# Substitutions in a minibinder against an SRPBCC family protein

The target was an SRPBCC family protein from the Terrabacteria group.

Target sequence: MSPWFERQQVTAQVADDTVHYVSAATVINASRKQVWDFIKPPENSVFLQPDVVRGFRAPGPEGAGEIQVFISIREGVEHVSALEIVEEIPQELAITRTLGGEDPAARGRDFLKDGEGGTTILEHGRYFSLPAEAAVLFDRHEQHYKLFCRQYVERVKAFIEQSQTAARAATGDG

Starting binder sequence: STREELRAILRQAGFDDDEVDDILRSSGSLQAIKLYIIRRAAKTGTQAAEDALDRMSDFMEREA

Predicted complex (target, then binder):
Amino acid sequence: MSPWFERQQVTAQVADDTVHYVSAATVINASRKQVWDFIKPPENSVFLQPDVVRGFRAPGPEGAGEIQVFISIREGVEHVSALEIVEEIPQELAITRTLGGEDPAARGRDFLKDGEGGTTILEHGRYFSLPAEAAVLFDRHEQHYKLFCRQYVERVKAFIEQSQTAARAATGDG
Amino acid sequence: STREELRAILRQAGFDDDEVDDILRSSGSLQAIKLYIIRRAAKTGTQAAEDALDRMSDFMEREA
């Protein structure tokens, strides 16, 4: 029996928690490839996440097992965070976990599916594990978490659709 | 400063200085910090922790 399994058992005692999911979705006038190619590179996080000034992929695999690093600045103080992609289906799904957090069940989720007329439905969400006594408090404050998911998908939509408008103007009659 | 306000909110929630430093160092977003406060408030059930949670919500709205 490995020590890793024993550490998992101790964590499981603390994680008698229920798993909660909050998300928001929007329809983007672009293909799944176009949406994916914008959200997948960590370098584009500067356009999508508040306070992030740099994102990059650490050396290592791409897709499952990929480590992405983000540098944020708040009031002149740098903060470094990292995530691991734990599951990836290109143009469809990315499941992430934040490295160094205390919530072993916490996951980020990006999900893409075809919408009508060649559009994409983008869903951005977060999983949290919470003890049962925290669920009531979380429910009262859930709107802030849904709002941040909403803001994310709307920023992706705005950047992609504004880029299309600029590109059409540049190649057409302007 | 807004960093000093975050520290005050976390201390009001019941976190000591070392815990505050760890939370601020490990959290990449205000949403993650708020989750720490939710968990502490639920665990302790104190009015101070619930007040800290409301204060954190107000802080996040100003920063939005």
């Amino acid at each position: 029996m490995s020590p890793w399994f024993e550490r998992q058992q101790v964590t499981a005692q603390v994680a008698d928690d229920t798993v909660h999911y909050v998300s928001a979705a929007t329809v983007i006038n672009a293909s799944r490839k176009q949406v994916w190619d914008f959200i997948k590179p960590p370098e584009n996080s500067v356009f999508l996440q508040p306070d992030v000034v740099r994102g990059f992929r650490a050396p290592g695999p791409e897709g499952a097992g990929e480590i992405q690093v983000f540098i944020s600045i708040r009031e002149g103080v740098e903060h470094v965070s990292a995530l691991e992609i734990v599951e990836e289906i290109p143009q469809e799904l990315a499941i992430t976990r934040t490295l160094g957090g205390e919530d072993p069940a916490a996951r980020g989720r990006d999900f893409l599916k075809d919408g009508e007329g060649g559009t994409t439905i983008l869903e951005h969400g977060r999983y949290f594990s919470l003890p049962a006594e925290a669920a009531v408090l979380f429910d009262r404050h859930e709107q802030h978490y849904k709002l941040f998911c909403r803001q994310y998908v709307e920023r992706v939509k705005a950047f992609i659709e504004q880029s299309q408008t600029a590109a059409r103007a540049a190649t057409g009659d302007g | 400063s807004t960093r000093e306000e975050l520290r005050a909110i976390l201390r009001q929630a019941g976190f000591d200085d070392d815990e505050v430093d760890d939370i601020l160092r490990s959290s990449g977003s205000l949403q993650a910090i708020k989750l720490y406060i939710i968990r502490r408030a639920a665990k302790t059930g104190t009015q101070a922790a619930e007040d800290a949670l409301d204060r954190m919500s107000d802080f996040m709205e100003r920063e939005a």

All structures and binding effects described here were model predictions, and experiments might show otherwise.

## Binder helix 2 and the contacts with target D103 and H144

When L24H was applied to the binder, predicted binding stayed flat relative to the parent sequence (the best design at the time, here the starting one). L24, in helix 2, only grazed target H79, and the histidine did the same. With so little contact, the choice between a nonpolar and a polar side chain apparently mattered little. The parent was kept.

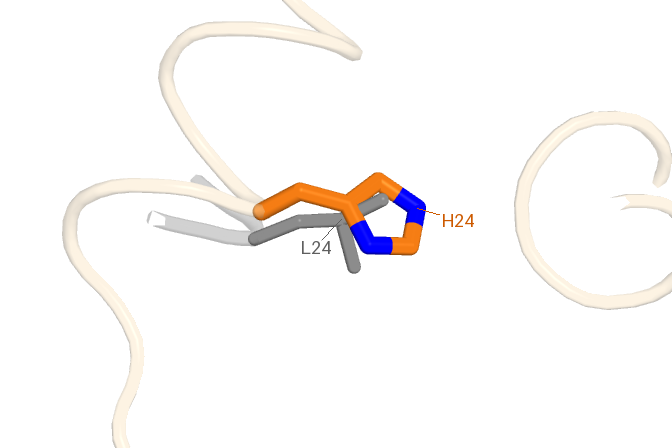
The L24H site, with no target residue near enough to draw; close-ups show the old side chain in gray, the new one in orange and target residues in blue. Here and below, any dashes link polar atoms that lie close in one sampled model; some don't hold up in repeat predictions, and the text doesn't count them.

The pair I38T and R39Q, in helix 3, was a predicted setback. In the parent, I38 lay against target F138 and Y145, while R39 formed a salt bridge with target D103 and a hydrogen bond to the backbone of target S129. The mutant could not be placed reliably on the target and was discarded. Either the smaller, more polar threonine or the loss of positive charge could have been responsible.

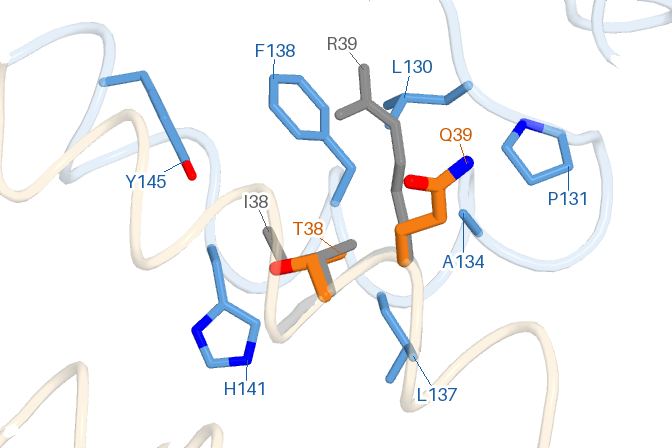
I38T and R39Q, overlaid on the parent's pose near target L130, F138 and Y145.

Predicted binding after E61D was better than that of the parent sequence. E61, in helix 4, had hydrogen-bonded to target H144 and rested against it; the shorter aspartate kept only the hydrogen bond. Elsewhere, binder R3 gained a salt bridge with target E75 and binder L24 a backbone hydrogen bond to target H79, while binder M60 lost its packing on target F148. The local contacts did not explain the gain, which may have reflected a small shift of the whole binder. This mutant became the parent.

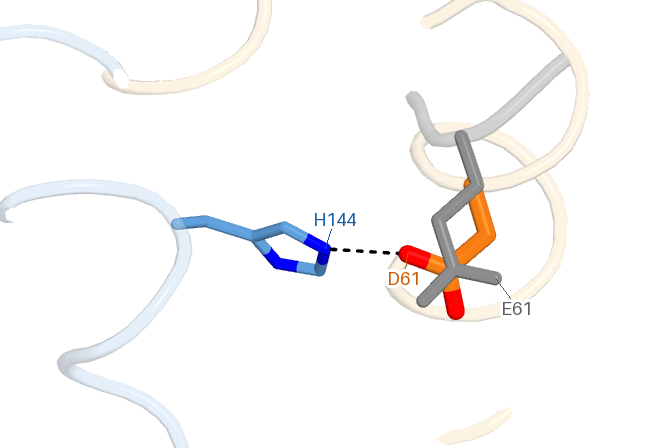
E61D beside target H144.

With R39T applied, predicted binding fell sharply, and no dependable binding mode emerged. Threonine is short and neutral, and could hardly have reproduced the arginine's salt bridge with target D103 or reached the backbone of target S129. Because the substitution was made alone, it suggested that R39 anchored the interface. The parent was retained.

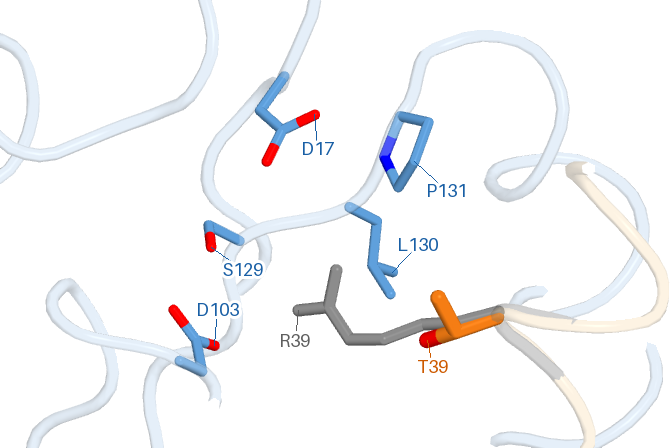
R39T, overlaid on the parent's pose near target D103, S129 and L130.

## The surfaces around target H141 and E75

Together, K34L and L53Y were likely a large setback for binding. K34, in helix 3, had packed against target H141 and Y145 and hydrogen-bonded to target H141 and H144. L53, in helix 4, had covered target L137 and H141. The mutant's position on the target was uncertain, and it was dropped. Leucine could not supply the lysine's side-chain hydrogen bonds, and tyrosine may have been too bulky at position 53, but the two effects could not be separated.

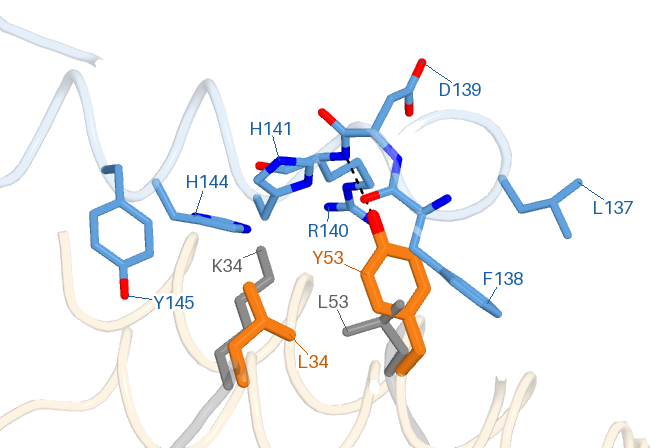
K34L and L53Y among target L137, H141, H144 and Y145.

Computed binding after R3W was on par with that of the parent sequence. R3, in helix 1, had made a salt bridge and a backbone hydrogen bond with target E75 and touched target V77. Tryptophan instead lay across target R74, E75 and V77 and hydrogen-bonded to the backbone of target R74, while the bond from binder L24 to target H79 disappeared. Broader packing plausibly offset the lost charge pair. The parent did not change.

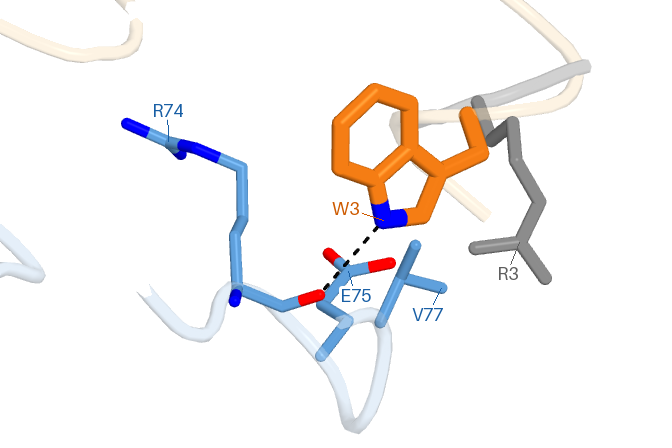
R3W with target R74, E75 and V77.

When L53Q was introduced, predicted binding dropped steeply, and the model found no convincing complex. Glutamine is close to leucine in size but ends in a polar amide, which is costly to bury without hydrogen-bonding partners. The patch formed by target L137 and H141 therefore seemed to need a nonpolar side chain. L53 was kept.

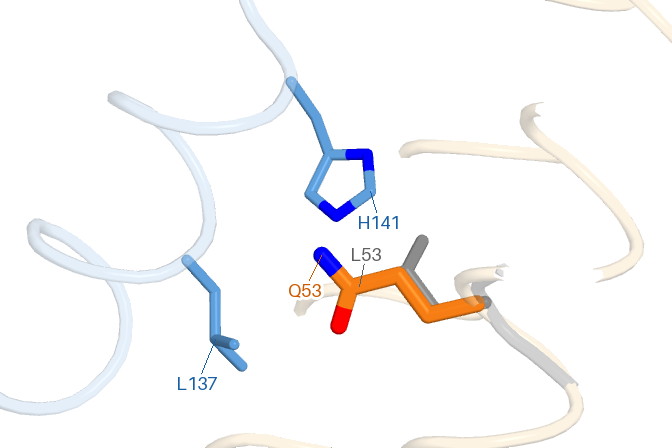
L53Q, overlaid on the parent's pose beside target L137 and H141.

## The loop before binder helix 3 and the neighboring helices

S29D was likely a setback for binding. S29, in the loop leading into helix 3, made only glancing contact with target R74, and the aspartate came just within reach of target R126 without forming a salt bridge. Binder R3 lost its salt bridge with target E75, and the packing of binder M60 moved from target H144 to F148. These scattered changes offered no clear cause, and the substitution was not adopted.

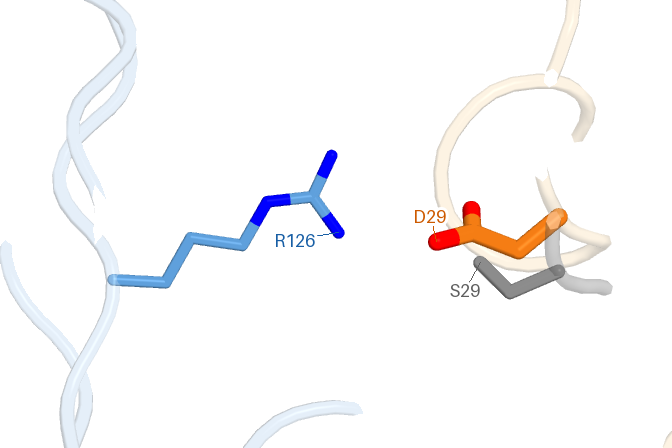
S29D near target R126.

Modelled binding after Y36H was worse than that of the parent sequence. Y36, in helix 3, had rested on target E102, which the smaller histidine scarcely reached. Binder T2 and R3 also lost polar contacts with target E75, as did binder L24 with target H79. The larger ring may have helped to seat the binder against these target loops and strands, and Y36 was retained.

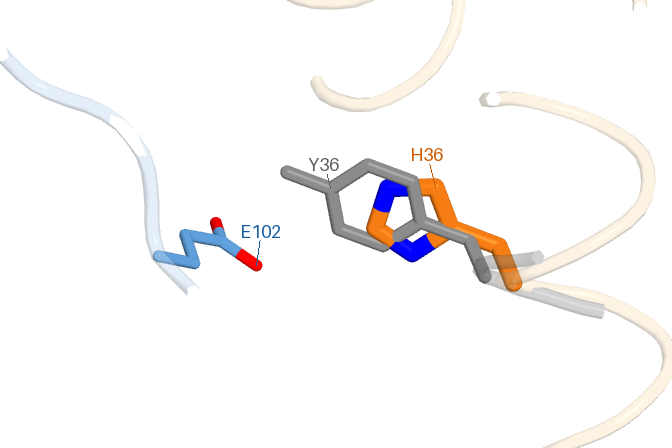
Y36H beside target E102.

With K34Y and L53V applied together, predicted binding went down. Y34 packed on target H144 and Y145 and hydrogen-bonded to the backbone of target H141, but lacked the lysine's hydrogen bond to target H144. V53 still met target H141 but no longer covered target L137. Binder D54 gained a hydrogen bond to target H141, while several polar contacts elsewhere were lost. Valine may have been too short for its site, although neither substitution was tested alone. Both were set aside.

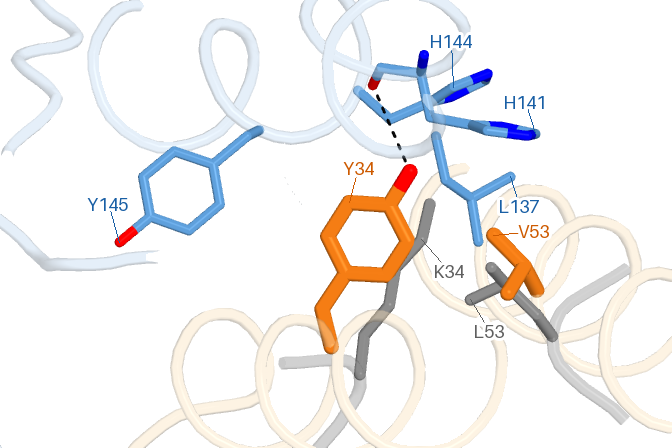
K34Y and L53V with target L137, H141, H144 and Y145.

R25K was likely a wash for binding. The arginine, in helix 2, had only brushed target H79, and the lysine was similarly peripheral to target H79 and V80. Keeping the charge at such a marginal position would be expected to change little. Binder R3 lost its salt bridge with target E75 at no evident cost, and the parent stayed in place.

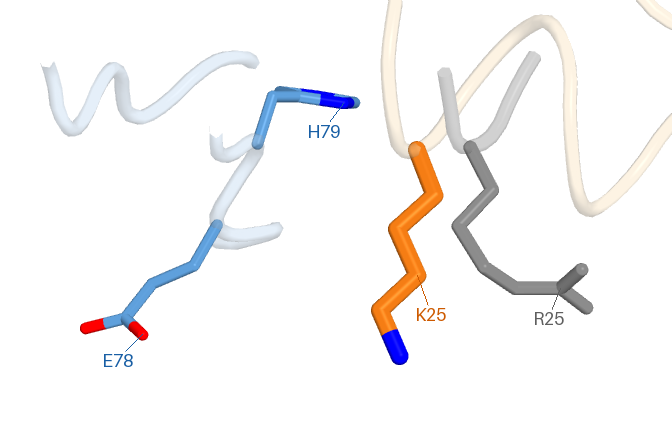
R25K near target E78 and H79.

## The target helix from E133 to F148 and its borders

Predicted binding after I38V and R39A was far worse than that of the parent sequence, with no trustworthy placement of the mutant. Valine shortened a side chain that packed on target Y145, and alanine removed the group that engaged target D103 and S129. Given the result for R39T, loss of the arginine was probably sufficient, so the tolerance of position 38 remained unknown. Neither substitution was carried forward.

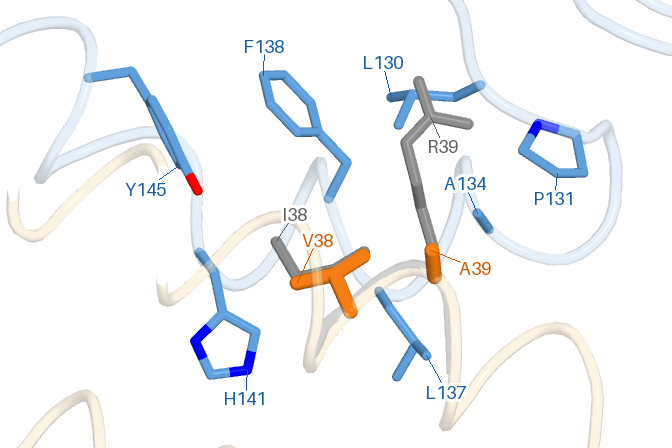
I38V and R39A, overlaid on the parent's pose near target L130, F138 and Y145.

When L53H was applied, computed binding fell a long way, and the binder again lacked a well-defined position. A polar, flat imidazole replaced the leucine that had fitted against target L137 and H141. Together with the glutamine, tyrosine and valine mutants, this suggested that the site favored both the nonpolar character and the size of leucine, which was retained.

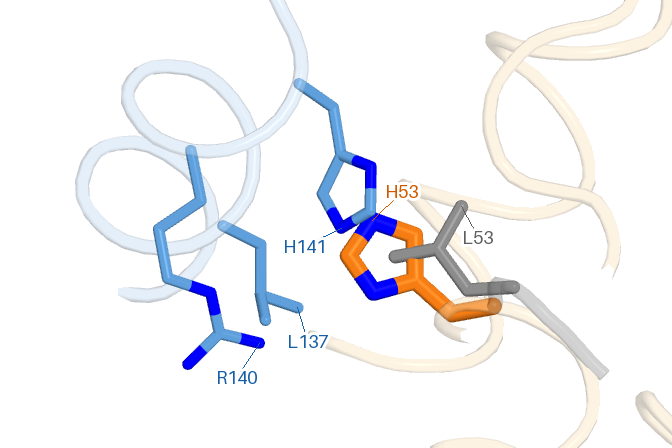
L53H, overlaid on the parent's pose beside target L137, R140 and H141.

L35M was likely an improvement in binding. In the parent, L35 of helix 3 packed on target F128 and made a backbone hydrogen bond with target Y145. Methionine preserved both and extended its packing to target L130, F138 and Y145, while binder I38 gained contact with target A134. The longer, unbranched and flexible side chain probably filled this largely aromatic pocket more completely. The salt bridge from binder R3 to target E75 was lost, but the mutant became the new parent.

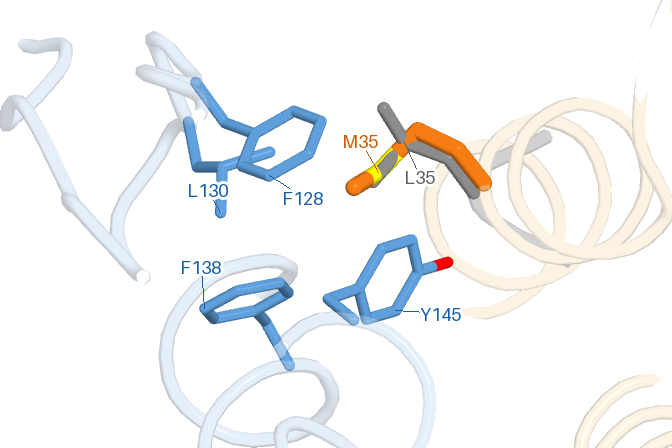
L35M among target F128, L130, F138 and Y145.

Expected binding after L24F and S29Y was worse than that of the parent sequence. F24 simply kept the backbone hydrogen bond to target H79. Y29 packed on target Q49 and F148, whereas the serine had hardly touched the target. However, binder K34 and I38 lost their packing on target Y145, and binder M35 its backbone hydrogen bond to that residue. Added bulk at the edge may have disturbed the center, though neither substitution could be singled out. The parent was kept.

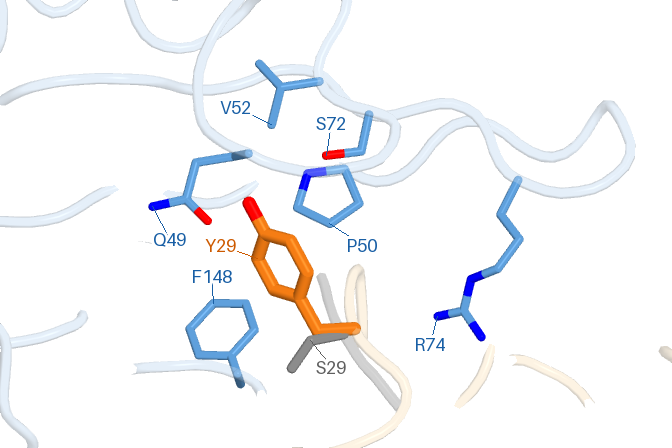
S29Y near target Q49, R74 and F148.

With A42G applied, predicted binding went up. A42, in helix 3, had pressed against target E133 and A134, while glycine made only faint contact with these residues and target L137. Packing on target L130 passed from binder M35 to binder R39. Glycine usually destabilizes a helix, and the contacts gave no clear reason for the gain; removing the methyl group may have let the helix settle more comfortably. This mutant became the parent.

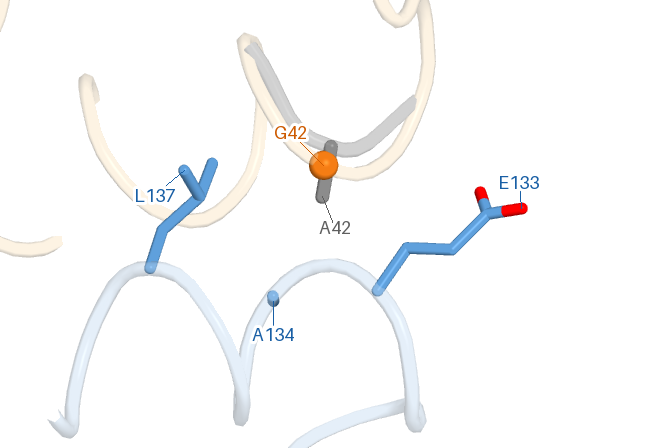
A42G facing target E133, A134 and L137.

R3N with K34F was likely an improvement in binding. N3 kept the backbone hydrogen bond to target E75 and added a hydrogen bond to the backbone of target R74. F34 gave up the lysine's hydrogen bonds to target H141 and H144, but packed on target F138 as well as H141 and Y145, an environment well suited to an aromatic ring. Binder S1, L30 and M35 gained contacts with target E75, F148 and L130, respectively, although target Y145 lost its hydrogen bonds with binder Q31 and M35 and its packing with binder I38. Both substitutions were carried forward, with their separate contributions unresolved.

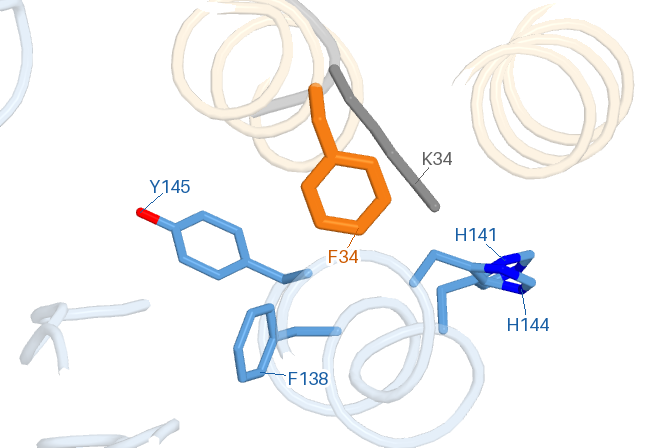
K34F among target F138, H141, H144 and Y145.

## The interface as a whole

The best design carried R3N, K34F, L35M, A42G and E61D. It was predicted to bind far better than the starting design, through a confidently modelled interface.

Final binder sequence: STNEELRAILRQAGFDDDEVDDILRSSGSLQAIFMYIIRRAGKTGTQAAEDALDRMSDFMDREA

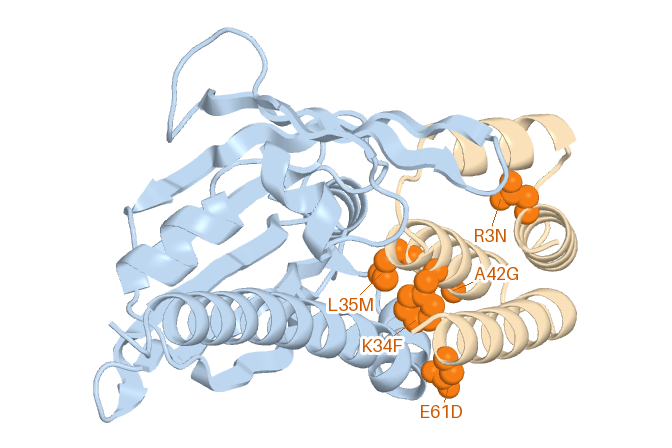
The final complex, with the target in pale blue, the binder in pale orange and the side chains that differ from the start as orange spheres.

The predictions favored an interface carried by binder helices 3 and 4. They most strongly favored arginine at position 39, to engage target D103 and the backbone of target S129, and leucine at position 53, to cover target L137 and H141. Methionine at position 35 suited the pocket of target F128, L130, F138 and Y145. Beside it, the best design placed isoleucine at position 38 and phenylalanine at position 34, although neither position was varied alone.

Around this core, the predictions preferred tyrosine to histidine at position 36, against target E102; glycine to alanine at position 42, facing target E133 and A134; and aspartate to glutamate at position 61, beside target H144. The binder's N-terminus hydrogen-bonded to target E75, but a salt bridge from position 3 appeared dispensable, and positions 24 and 25 tolerated the single substitutions tried. The predictions argued against removing the arginine at position 39, placing polar or differently sized residues at position 53, and introducing aspartate at position 29 or paired aromatic residues at positions 24 and 29.